Q: The target is an HU family DNA-binding protein from Eubacteriales, or possibly one domain of it: MIFLDNLLEVCSRKTGCGREQTEQIIALFLSEIVEELARGHKVDLGTEFGVFSVKLRTGAVAEGSPRTPKDSRYKVVFRENSGMKQRLKIQLPKEK

The starting design is a 70-residue minibinder: EEELELTEEEEEEIEQMSKESLIEIAMKLLESGKASPEFRRQIRALFKKASSPSLLRILFRVVRKWARLQ

How does it sit?

A: All structures and binding effects here come from computation, not measurement. The binder's third and fourth helices cover a hydrophobic patch formed by target I25, L28, F29 and L45. Basic side chains on the fourth helix meet target E32, E35 and E36, while binder S52 and S54 hydrogen-bond to the backbone of target D44.

Q: The first change is V62E. Binder V62 rests against target I25, L28, F29 and E32. Does this raise, lower or preserve binding?

A: It lowers predicted binding sharply, and no reliable pose emerges. The likely cost is burying a charge among hydrophobic side chains, beside another glutamate. The starting design remains the current lead.

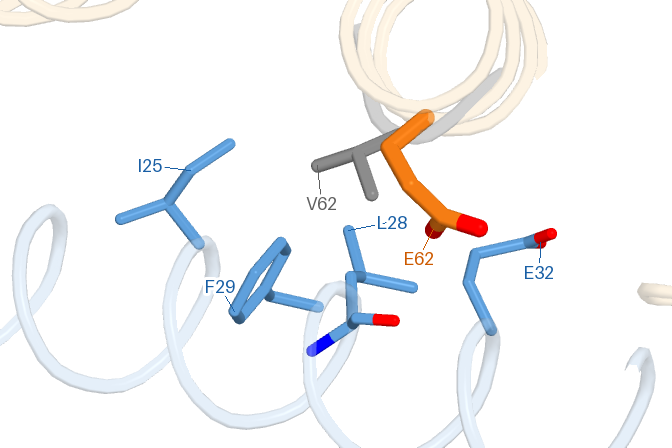
V62E overlaid on the earlier pose near target I25, L28, F29 and E32, with the old side chain gray, the new one orange and target residues blue. These views use one predicted model apiece and draw its polar contacts as dashes; the text follows the consensus of the predictions, so the two can differ.

Q: Binder W66 hydrogen-bonds to target Q24 and touches L28. True or false: W66F would outperform the current lead.

A: False, they are predicted to roughly tie, so the change is set aside. F66 gives up the hydrogen bond but lies against target Q21, Q24, I25 and L28, which may compensate.

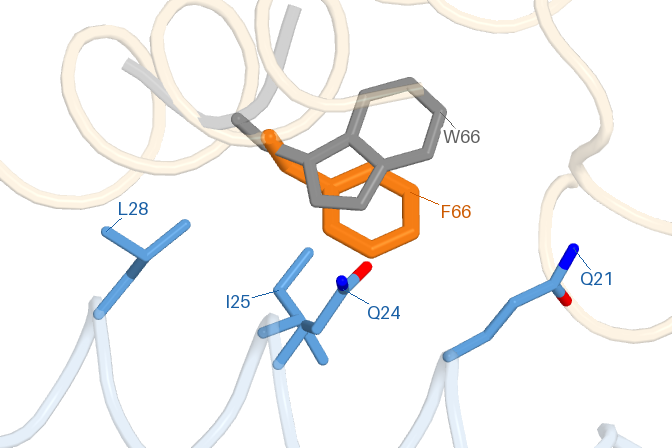
W66F with target Q21, Q24, I25 and L28.

Q: Binder R61 forms salt bridges with target E32, E35 and E36, though target R39 is close. Is it correct that R61S beats the current lead?

A: Incorrect; it is predicted to underperform, with no dependable pose. Serine is short and neutral, so losing those salt bridges probably outweighs any relief from R39.

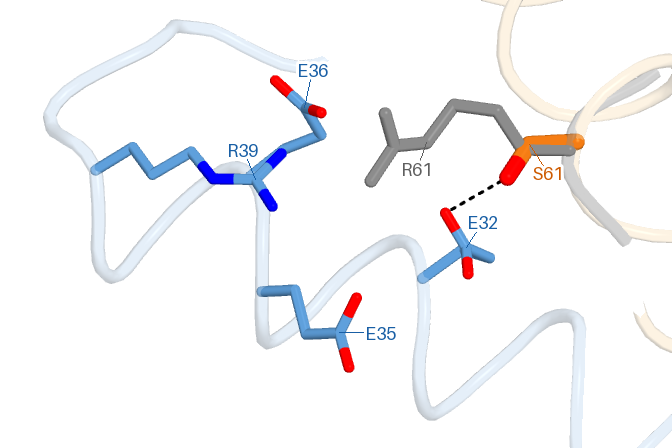
R61S with target E32, E35, E36 and R39.

Q: Next come Q42S, R61D and K65E together. Binder Q42 touches target T15, R61 faces the glutamates, and K65 pairs with target E32 and E35. Does the variant hold on as well?

A: No, its predicted hold is weaker and its placement uncertain. Acids facing an acidic surface plausibly repel it, though the changes cannot be judged separately.

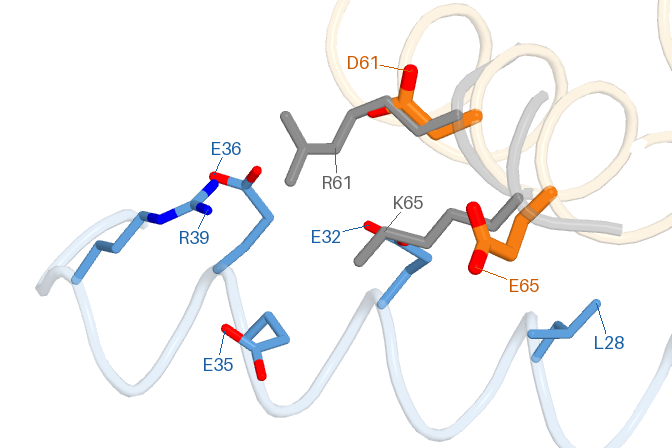
R61D and K65E with target L28, E32, E35, E36 and R39.

Q: Where does K65W alone land, replacing the lysine that lies along target E32 and pairs with E32 and E35?

A: Far below the current lead in the prediction, without a trustworthy pose. Tryptophan supplies no positive charge, and its rigid ring may fit poorly where a flexible lysine lay.

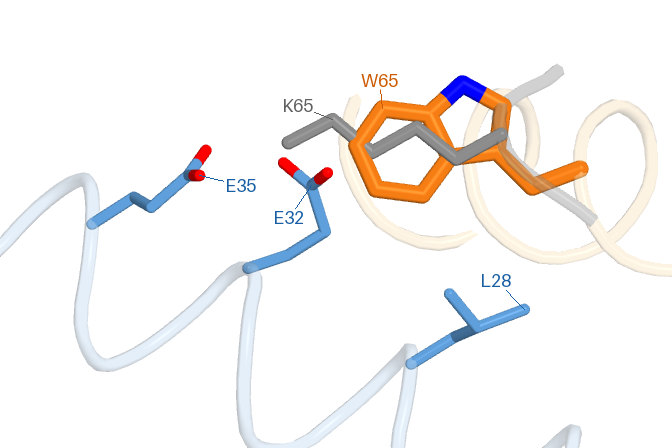
K65W with target L28, E32 and E35.

Q: Now E38L, S54Y and R61Y. Binder E38 grazes target G16 and C17, S54 bonds to the target's D44 backbone, and R61 has its salt bridges. Does binding rise, fall or hold?

A: Predicted binding falls steeply, and the pose is unresolved. Removing R61 is already costly in round three; the other changes may add to that.

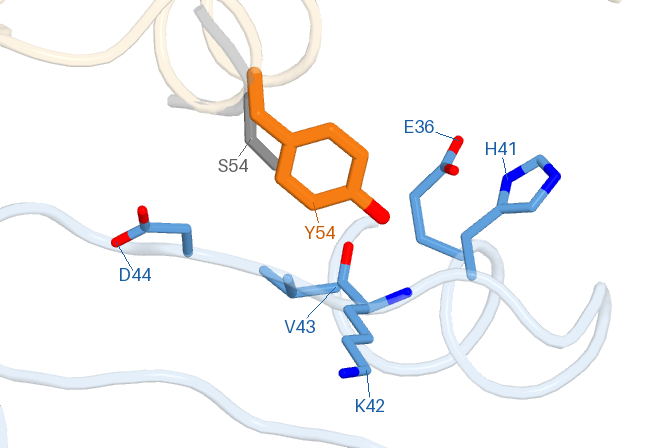
S54Y overlaid on the earlier pose, with target E36, H41, K42, V43 and D44.

Q: Binder F39 sits against target C17, Q21 and I25, and R57 pairs with target E36. True or false: F39N with R57A would outperform the current lead.

A: False, it is expected to underperform, and no convincing pose appears. Losing either the hydrophobic contact or the salt bridge could be responsible.

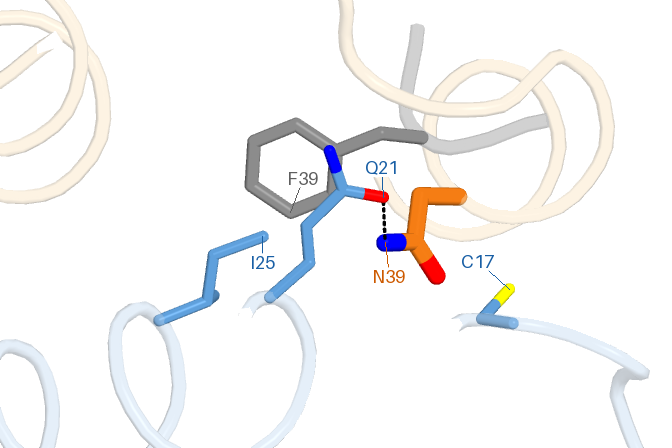
F39N with target C17, Q21 and I25.

Q: Round eight combines E38N, at the position skimming target G16 and C17, with W66F, at the one touching target Q24 and L28. Is it correct that this outperforms the current lead?

A: Correct, by the prediction, and it becomes the current lead. N38 hydrogen-bonds to the backbone of target T15, and F66 again covers target Q21, Q24, I25 and L28. Since W66F alone ties, the gain probably comes from the new amide or from the pairing.

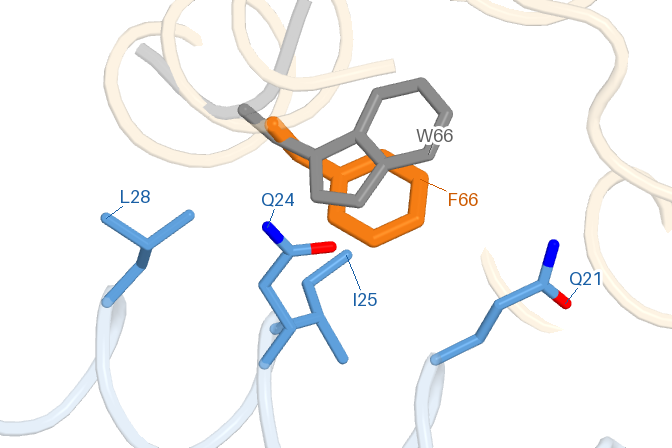
W66F with target Q21, Q24, I25 and L28.

Q: Next are S54H, I58W and F66Y. Binder S54 now only brushes target K42, V43 and D44; I58 meets target F29, E36 and V43; F66 sits as just described. Does it hold on as well?

A: No, far less well in the model, with no credible pose. Every change enlarges a side chain, so crowding is plausible, but no single culprit is established.

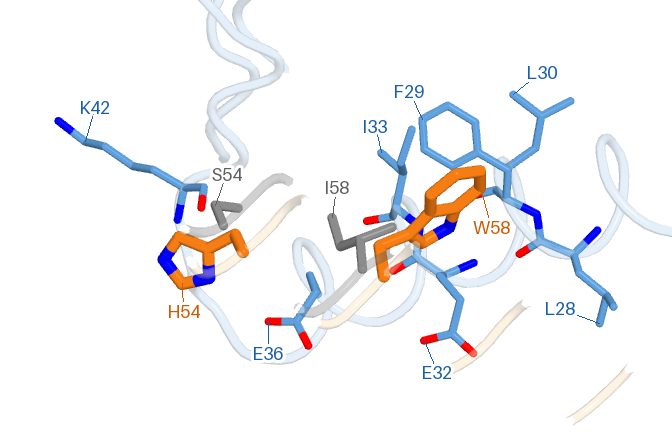
I58W and S54H overlaid on the earlier pose, with target L28, F29, L30, E32, I33, E36 and K42.

Q: Where does F39L land, replacing the ring against target C17, Q21 and I25?

A: Far above the current lead in the prediction, so it takes over. L39 keeps the same partners, while the backbone of binder S36 gains a hydrogen bond to target Q21, and N38 now touches target G16 and bonds to its backbone. A smaller hydrophobic side chain may let this region settle closer.

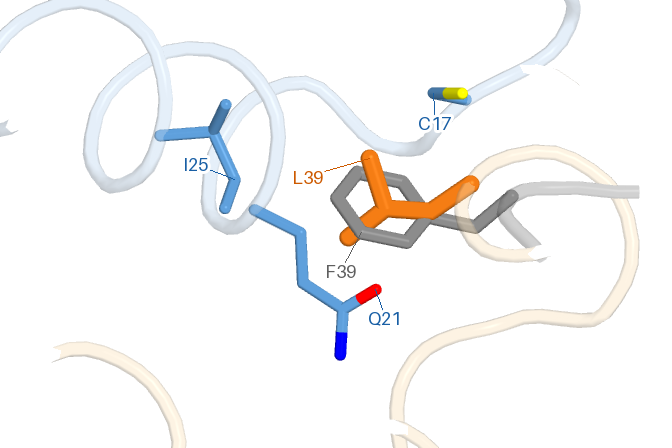
F39L with target C17, Q21 and I25.

Q: Binder K34 bonds through its backbone to target Q21, and Q42 touches target T15. Do K34G and Q42V together raise, lower or preserve binding?

A: They roughly preserve predicted binding and are not carried forward. Both contacts survive, presumably because glycine offers the same backbone group and valine can also rest against threonine.

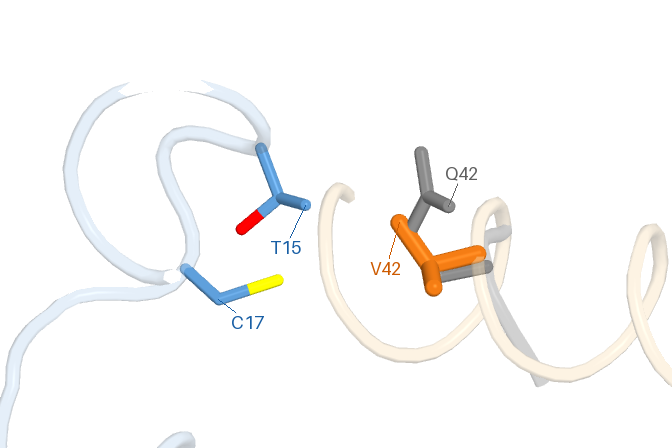
Q42V with target T15 and C17.

Q: Binder E5 has no lasting target contact in the current lead, while S52 nestles against target D44 and bonds to its backbone. True or false: E5R with S52W would outperform it.

A: False, it is predicted to do much worse, with no settled pose. Tryptophan may be too bulky for that close approach to the target's loop, although E5R could contribute.

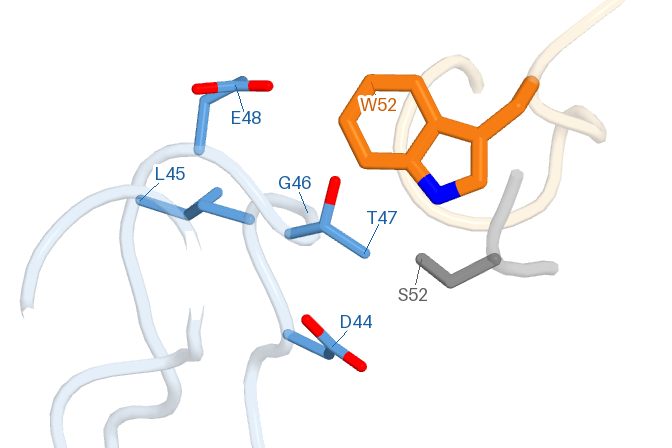
S52W overlaid on the earlier pose, with target D44, L45, G46, T47 and E48.

Q: Now I43L, S51E and I58L. Binder I43 grazes target I25, S51 has no consistent partner, and I58 meets target F29, E36 and V43. Is it correct that this beats the current lead?

A: Correct; it is predicted to bind better, and all three changes carry forward. E51 hydrogen-bonds to the side chain and backbone of target T47, L58 lies against target F29 and E32, and L43 still skims I25. The longer reach of glutamate may help, but the credit cannot be divided.

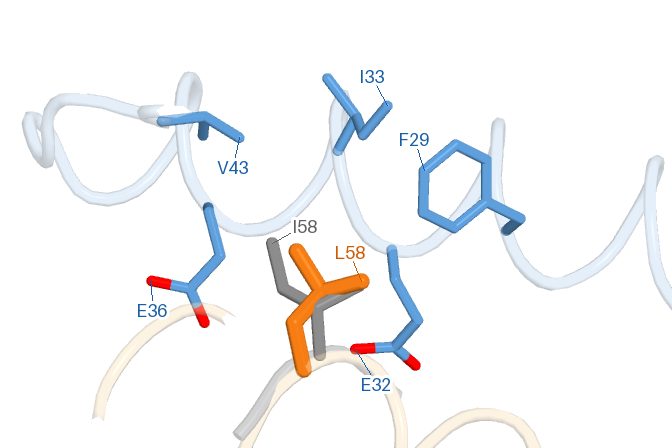
I58L with target F29, E32, I33, E36 and V43.

Q: Binder L43 makes only that glancing contact with target I25. Does L43S hold on as well?

A: No, its predicted hold is weaker. S43 has no regular target contact. So light a touch hardly explains the drop; leucine may also support the binder's own helical packing.

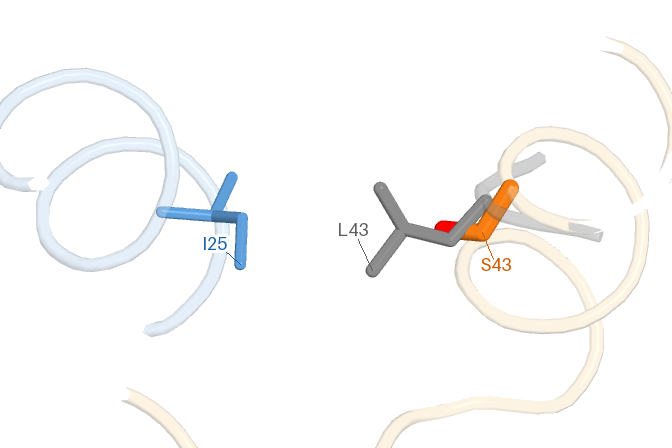
L43S with target I25.

Q: Where do K34G, Q42V and L55M land together? Binder K34 and Q42 still meet target Q21 and T15, and L55 leans on target L45.

A: Below the current lead, as predicted binding goes. All three positions keep their partners, so the contacts don't explain it. The first two changes tie on an earlier lead, which casts suspicion on the more flexible methionine.

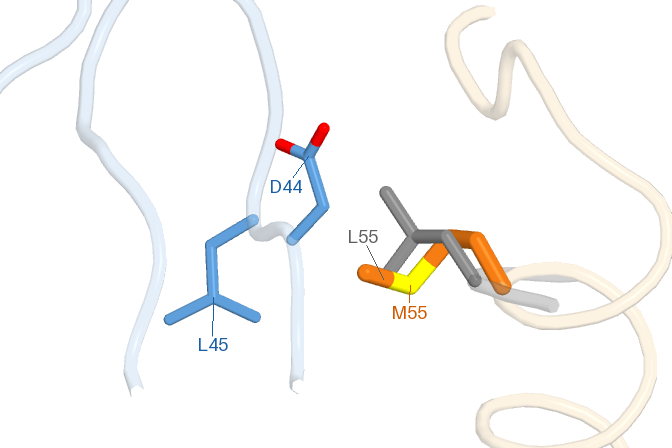
L55M with target D44 and L45.

Q: Neither binder K28 nor S54 has a steady target contact in the current lead. Do K28R and S54A raise, lower or preserve binding?

A: They leave predicted binding about the same, and the current lead stands. Neither new residue engages the target, probably why these mild changes matter little.

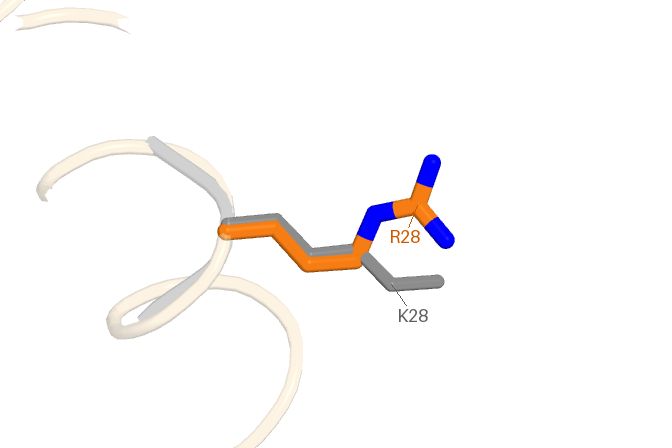
K28R, with no target residue near enough to draw.

Q: Which design is best overall?

A: The one from round thirteen, carrying E38N, F39L, I43L, S51E, I58L and W66F. It is predicted to bind far better than the start, with a confidently modelled interface. Its sequence is: EEELELTEEEEEEIEQMSKESLIEIAMKLLESGKASPNLRRQLRALFKKAESPSLLRLLFRVVRKFARLQ

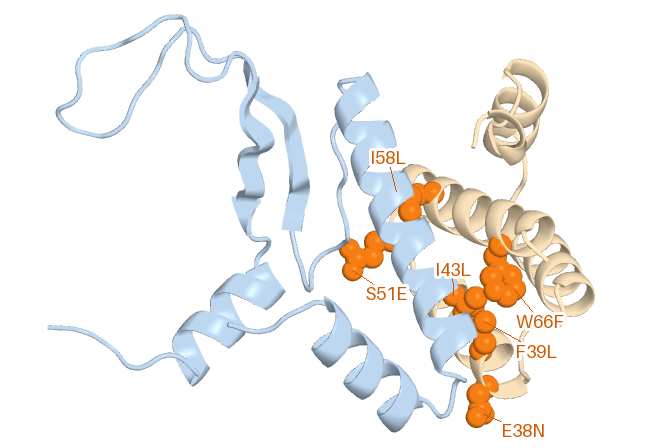
The final complex, with the target pale blue, the binder pale orange and side chains that differ from the start as orange spheres.

Q: What does this target want from a binder?

A: The predictions favor a hydrophobic center: binder L55, L58, L59, V62, F66 and L69 over target I25, L28, F29 and L45. Beside it, they favor long, positive side chains at binder 61 and 65, facing target E32, E35 and E36.

At one edge, leucine suits binder 39 much better than phenylalanine against target C17, Q21 and I25, and leucine beats serine at 43. The best design also has polar anchors, binder N38 to the target's G16 backbone and binder E51 to target T47, though neither is tested alone.

The predictions argue against an acid at binder 62 and against removing the positive charge at 61 or 65. Large rings at 52, 54 or 58 also warrant caution, although those appear only alongside other changes.